# Antibody variants against 6-phosphogluconate dehydrogenase

The surface this antibody Fv covers on 6-phosphogluconate dehydrogenase from Enterobacterales centres on a glutamate-rich helix, with arginines at one end and a tyrosine-bearing loop alongside. Every structure and binding effect described here is a computer prediction, not a measurement.

Target sequence: MSKQQIGVVGMAVMGRNLALNIESRGYTVSIFNRSREKTEEVVAENPDKKLVPYYTVKEFVESLETPRRILLMVKAGAGTDAAIDP

Starting design and first lead: VH: QVQLQQSGPRLVRPSQTLSLTCAISGDSVSKRYGAWSWIRQSPSRGLEWLGRTFKSRVWIDDYAVSVKSRITVNPDTSRNQFTLQLNSVTPEDTALYYCARQPLIGNRLLRGLYYWGQGTLVTVSS VL: QSALTQPASVSGSPGQSITISCTGTSSDIGDKDSVSWYQQHPDKAPKVLLYEVSERPSGVSSRFSGSKSGNTASLTISGLQAEDQADYHCSSYNDNNERVFGGGTKLTVL

Predicted structure:
Amino acid sequence: MSKQQIGVVGMAVMGRNLALNIESRGYTVSIFNRSREKTEEVVAENPDKKLVPYYTVKEFVESLETPRRILLMVKAGAGTDAAIDP
Amino acid sequence: QVQLQQSGPRLVRPSQTLSLTCAISGDSVSKRYGAWSWIRQSPSRGLEWLGRTFKSRVWIDDYAVSVKSRITVNPDTSRNQFTLQLNSVTPEDTALYYCARQPLIGNRLLRGLYYWGQGTLVTVSS
Amino acid sequence: QSALTQPASVSGSPGQSITISCTGTSSDIGDKDSVSWYQQHPDKAPKVLLYEVSERPSGVSSRFSGSKSGNTASLTISGLQAEDQADYHCSSYNDNNERVFGGGTKLTVL
């Protein structure tokens, strides 16, 4: 099973744009958001992009090669903690 | 045009499993993204979302906390339908049950329940 | 008890405008663009009026409009007509992956 080199957490505007930017540079990108509707939206709207959605923190972390590279793109405060600790 | 047609029993005894079916025409249950949902309505609780299933890389389920231990929403790709199973029912599960679809139109995921079944009134009583 | 708070009833006369509020938390409303509104006539299934706060599906009259400020979403019905008499429900999809509904508002057109 191939593993992705990088993952992005948080699929609001900045997070999805970062994920798409990384993908445009030749990476397959693992993506996660606490609200699954945001993750669904990103992959549905970008069907030809190499974005791989995961819907639990465990699956998202396990999708990444080690050492894991995770970019956290969430709003400050409660949203930031929730995206890390689902 | 997408249409959702419900079927299932109207009377279920306490402690039994409530099973309802939502048959789909004009769309495929296995179409990626969007959601296939069950909602119920009672005078005391109004509209209550129960859960959903959707196809991504695999089937993903989300269930309301209030029923999470008792509910299953199953897609049936061979019959183009999806089902609700609610185990261990009590009279408090008496409600009007709806299936509903959040669609993907083009590449845009619409964030609303656009298509609804006709509703099935289920009574849970001895 | 409903996660989203709506007034139990509102009323208006034909031709008037009315607004129905839907208040929740930042997790349910304030930080969300997934608010939707449903009209339900007696003995009928709900019908989507608005999605994504303010978007109208094809076939829904421009008399129905939506907005959001802070933790409160609003449905405005202008030019009230007798057929607008119905129940109205708000809904949103929250950070716990649950869809929540308001308690519903009965609109009476006098």

Binder residues are marked VH or VL, and numbering is sequential along each chain.

## 1. VH Y33R and VH R57I

VH Y33 rests against target V43 and A44, and VH R57 against target P53 and Y54. The mutant scores far below the current lead and has no reliable pose. A charge may suit the small nonpolar patch poorly, or isoleucine may lack arginine's reach.

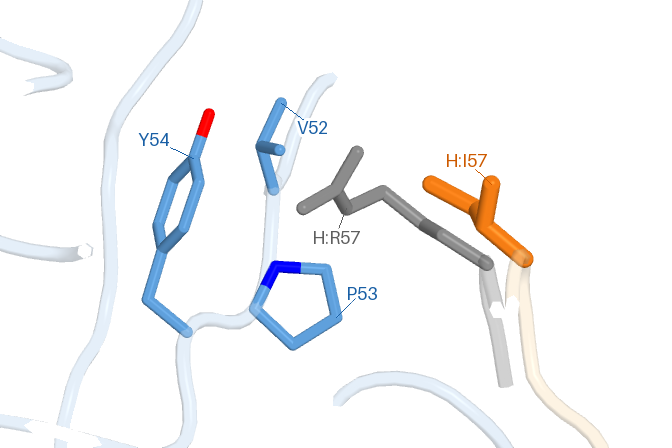
VH R57I overlaid on the lead's pose, with the old side chain gray, the new one orange, and target V52, P53 and Y54 blue. The close-ups each come from a single predicted structure, whose polar contacts are dashed; the text goes by what most predictions agree on, which may be fewer bonds.

## 2. VL S34N and VL D95Q

VL S34 grazes target E37, while VL D95 lies against target R34. The modelled interface deteriorates sharply, leaving the binder's placement uncertain. Removing a negative charge beside an arginine is a plausible cost, though neither mutation is tested alone.

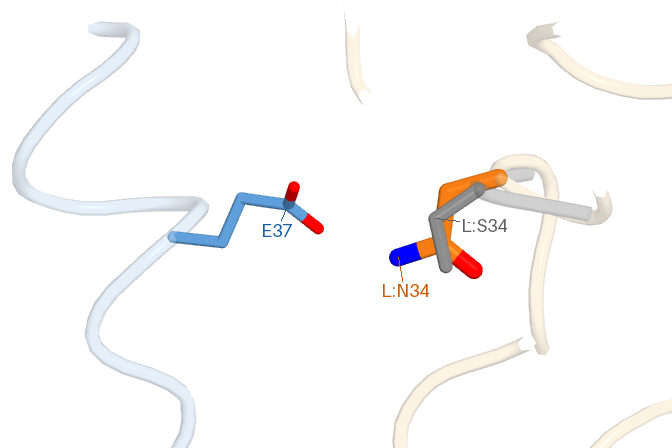
VL S34N overlaid on the lead's pose, near target E37.

## 3. VH R57K and VH N107R

VH R57 contacts target P53 and Y54, and VH N107 meets target P47. This pair scores below the current lead. No dependable pose emerges, so contacts cannot show which mutation is responsible.

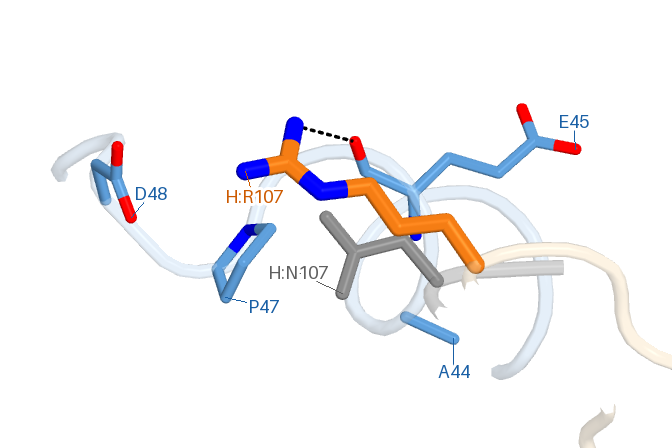
VH N107R with target A44, E45, P47 and D48.

## 4. VH V58K and VH Q102R

VH V58 has no stable target contact, and VH Q102, in CDR-H3, only brushes target E37. The modelled interface improves, and this mutant becomes the current lead.

VH K58 forms a salt bridge with target E59, while VH R102 bridges to target E37, E40 and E41. Nearby, VH L109 gains a backbone hydrogen bond to target E45, and VH N107 leaves target P47. Both mutations put positive charge beside carboxylates, which probably explains their joint gain.

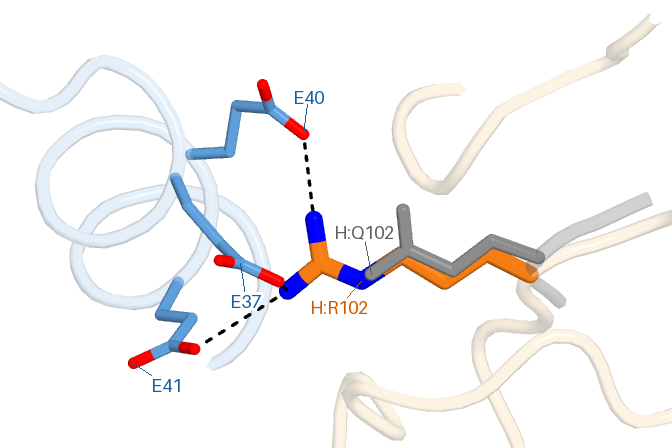
VH Q102R with target E37, E40 and E41.

## 5. VH R57N and VH R111A

VH R57 lies along target V52, P53 and Y54, hydrogen-bonding to the P53 backbone. VH R111 pairs with target E41 but sits near the target's positive R16 and K38. The mutant scores about level with the current lead, which is kept.

Both shorter side chains make only glancing contact, and VL E52 now sits near the like-charged target E41. Relief of repulsion around VH R111 may offset the lost interactions.

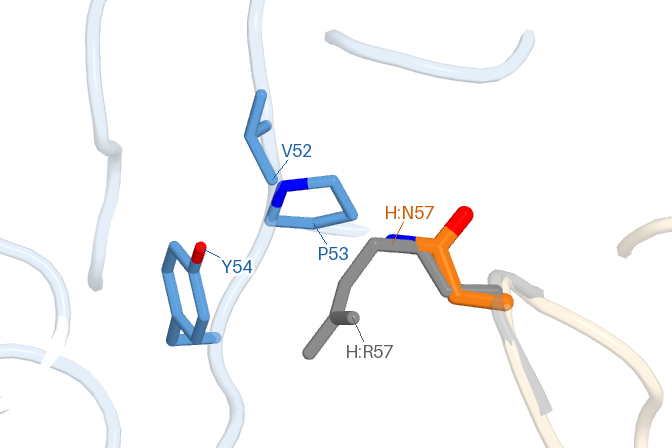
VH R57N with target V52, P53 and Y54.

## 6. VH R52Q

VH R52, in CDR-H2, forms a salt bridge with target E40. With glutamine there, the modelled interface deteriorates severely and no trustworthy pose remains. A neutral amide cannot replace the ion pair, which this particular lead seems to depend on.

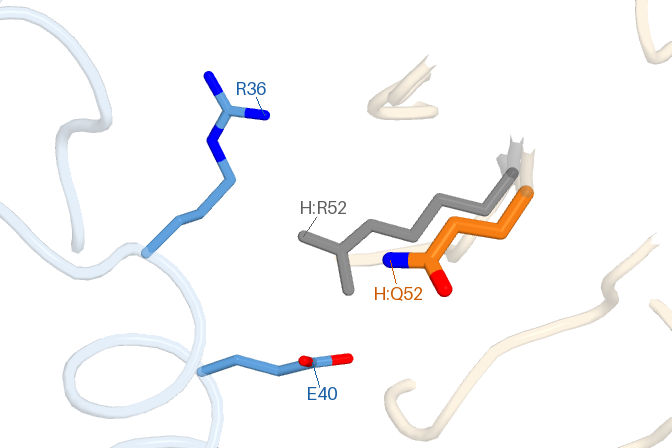
VH R52Q with target R36 and E40.

## 7. VH L109K and VL N97A

VH L109 covers target E40, E41 and A44, its backbone bonding to target E45. VL N97 rests on target R36 and hydrogen-bonds to its backbone. The result scores far below the current lead, without a settled pose. Lysine's charge looks suited to the glutamates, but losing leucine's packing or asparagine's hydrogen bond may outweigh it.

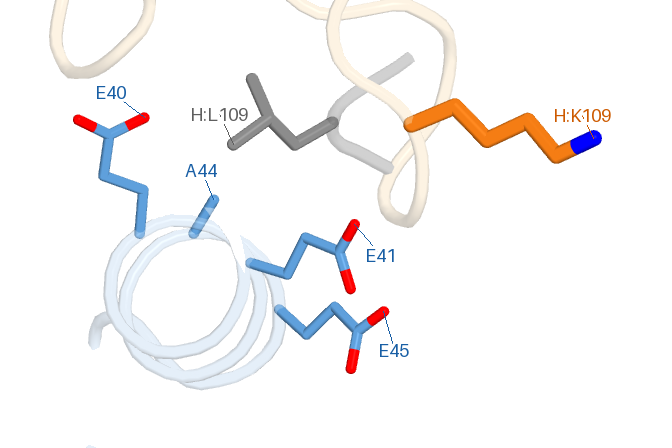
VH L109K with target E40, E41, A44 and E45.

## 8. VH S56Y and VL S34N

VH S56 touches and hydrogen-bonds to target Y55, while VL S34 skims target E37. The modelled interface deteriorates.

VH Y56 spreads over target V43, P53 and Y55, and VL N34 hydrogen-bonds to target E37. However, the bond to target Y55 disappears, and VH R57 loses its packing against target P53 and Y54. The bulky ring may displace its neighbour.

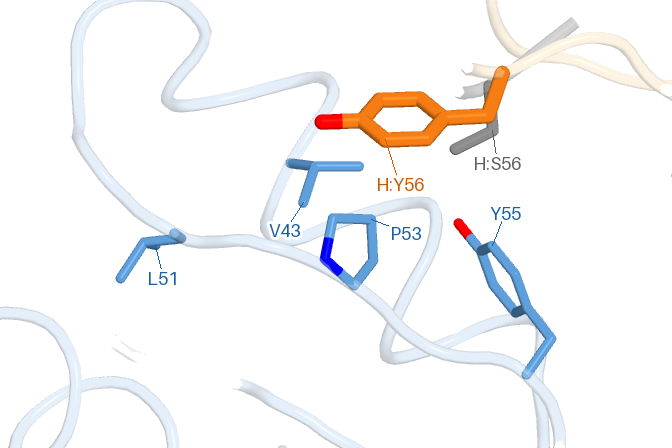
VH S56Y with target V43, L51, P53 and Y55.

## 9. VL N97G

VL N97, in CDR-H3's neighbouring loop CDR-L3, holds target R36 through packing and a hydrogen bond to the target backbone. Glycine scores far below the current lead, and the binder cannot be placed reliably. Losing the side chain probably removes an anchor and may also loosen the loop.

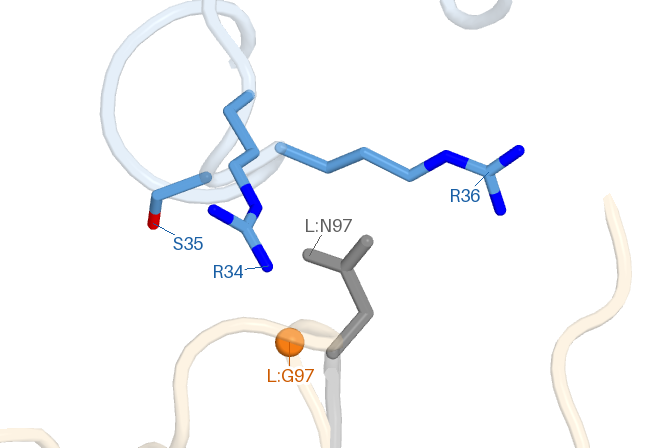
VL N97G overlaid on the lead's pose, near target R34, S35 and R36.

## 10. VH N107Y and VH L109P

VH N107 lightly touches target A44 and E45. VH L109 lies on target E40, E41 and A44, with its backbone bonded to target E45. The modelled interface deteriorates greatly, yielding no clear pose. Proline lacks a backbone NH and could break that bond or bend CDR-H3, though the tyrosine may contribute.

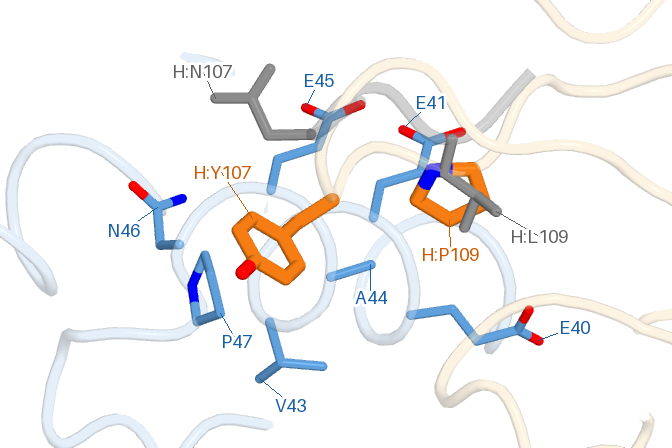
VH L109P and VH N107Y overlaid on the lead's pose, near target E40, E41, A44, E45 and P47.

## 11. VH K55Y

VH K55, in CDR-H2, makes no lasting contact with the target. The mutant scores far above the current lead and replaces it. The tyrosine makes no lasting contact either, so contacts do not explain the gain. It might steady the loop that presents VH F54 and VH S56.

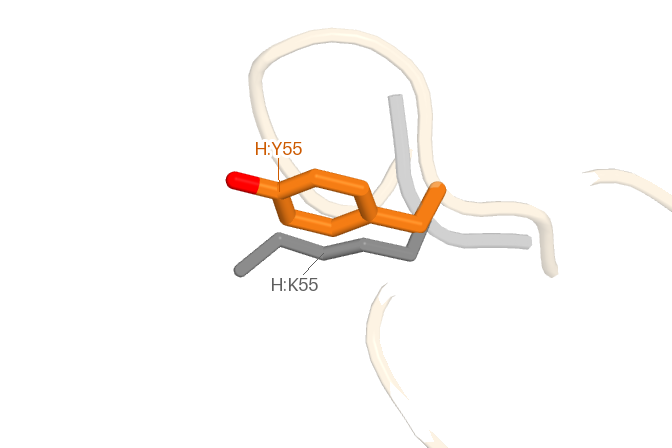
VH K55Y, with no target residue close enough to draw.

## 12. VH R102K and VL S34F

VH R102 bridges to target E37, E40 and E41, whereas VL S34 just reaches target E37. Together the mutations score below the current lead.

VH K102 keeps target E37 and E40 but loses E41, and VL F34 settles against target E37 and K38. Lysine may span the acidic cluster less well than arginine's broad guanidinium group, or phenylalanine may suit its charged surroundings poorly.

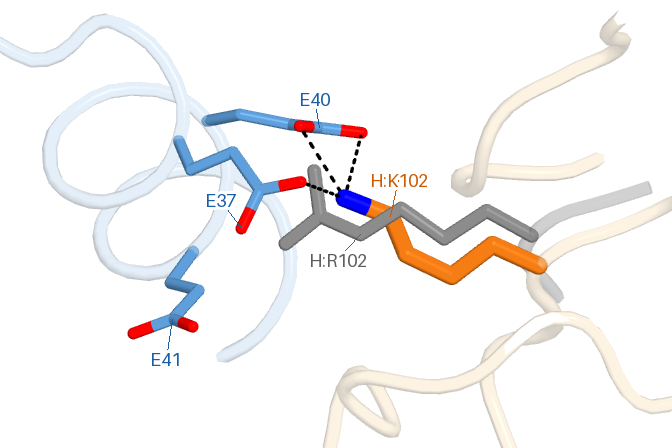
VH R102K with target E37, E40 and E41.

## 13. VH F54K and VH L109Y

VH F54 sits against target E40 and Y55, and VH L109 against target E40, E41 and A44. The modelled interface deteriorates steeply, with no credible pose. Lost aromatic packing or crowding of the helix by tyrosine could be responsible.

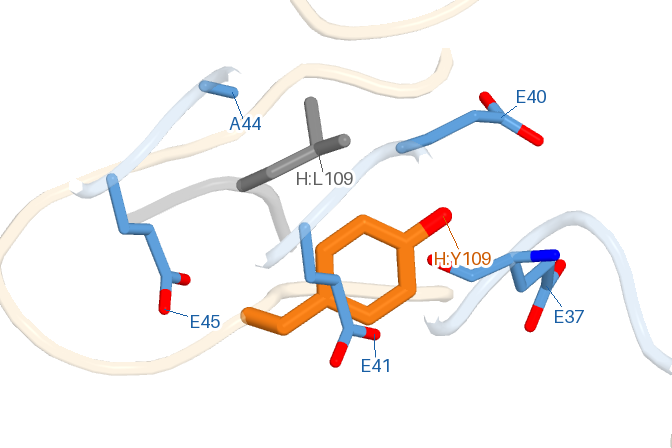
VH L109Y overlaid on the lead's pose, near target E37, E40, E41, A44 and E45.

## 14. VH R52Q and VH R108K

VH R52 pairs with target E40, while VH R108 makes only faint contact with target E45. This mutant scores above the current lead, and both mutations carry forward.

VH K108 forms a salt bridge with target E45. VH Q52 has no stable contact, but target E40 gains packing from VH Y33 and a hydrogen bond from the VH G34 backbone. VL D33 bridges to target K38, while VH R102 loses its bridge to target E41. Since VH R52Q alone scores poorly in mutant 6, its effect appears to depend on context, perhaps VH R108K, VH K55Y or both.

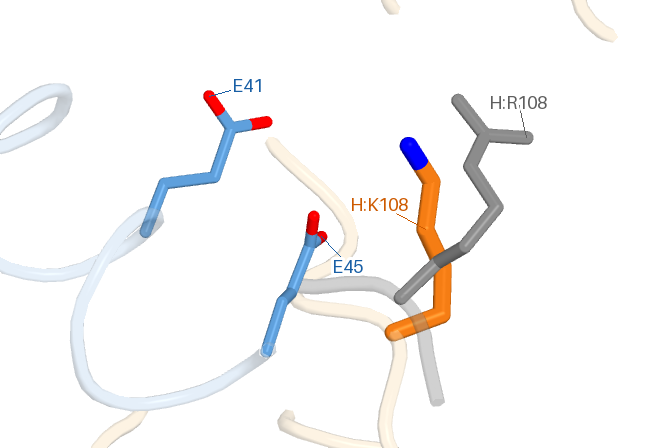
VH R108K with target E41 and E45.

## 15. VL D33Y and VL N97E

VL D33 pairs with target K38, and VL N97 hydrogen-bonds to the backbone of target R34 and R36. The mutant scores far below the current lead.

VL Y33 finds no steady partner. VL E97 touches target S35 and keeps the bond to target R36 but not R34, and the VH K108 salt bridge also goes. Lost charge pairing may contribute, as may glutamate's lack of a side-chain hydrogen-bond donor.

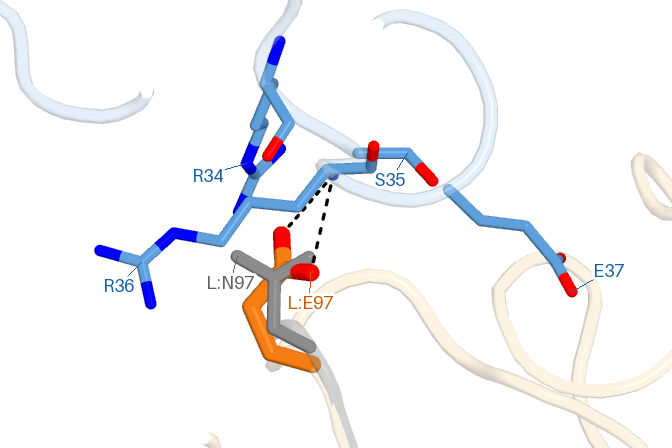
VL N97E with target R34, S35, R36 and E37.

## The final lead

Mutant 14 is the best overall, scoring far above the start with a confidently predicted interface. It carries VH R52Q, K55Y, V58K, Q102R and R108K, with VL unchanged.

Final sequence: VH: QVQLQQSGPRLVRPSQTLSLTCAISGDSVSKRYGAWSWIRQSPSRGLEWLGQTFYSRKWIDDYAVSVKSRITVNPDTSRNQFTLQLNSVTPEDTALYYCARRPLIGNKLLRGLYYWGQGTLVTVSS VL: QSALTQPASVSGSPGQSITISCTGTSSDIGDKDSVSWYQQHPDKAPKVLLYEVSERPSGVSSRFSGSKSGNTASLTISGLQAEDQADYHCSSYNDNNERVFGGGTKLTVL

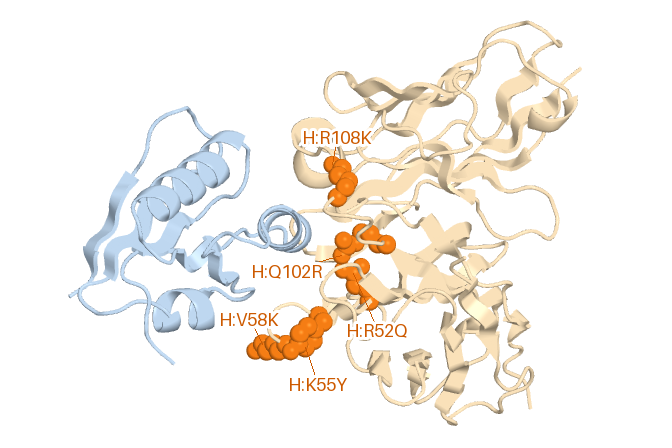
The final complex, with the target pale blue, the binder pale orange and side chains that differ from the start as orange spheres.

## What this target wants

The predictions favor positive side chains facing the target's glutamates: VH R102 at E37 and E40, VH K108 at E45, and VH K58 at E59, though each arrives with a partner mutation. Acidic VH D62 and VL D33 complement target R36 and K38.

Around these charges, they favor VH L109 on the helix, aromatic VH Y33 and VH F54, a small hydrogen-bonding VH S56 at target Y55, and the VL N97 amide against the backbone of target R34 and R36. Tyrosine at VH 55 is strongly preferred to lysine despite lacking steady contact.

The clearest things to avoid are glycine at VL 97 and VH R52Q without supporting changes. Paired mutations also argue against bulk at VH 56 and against lysine, proline or tyrosine at VH 109. Added positive charge appears most useful where it reaches a carboxylate without sacrificing existing packing.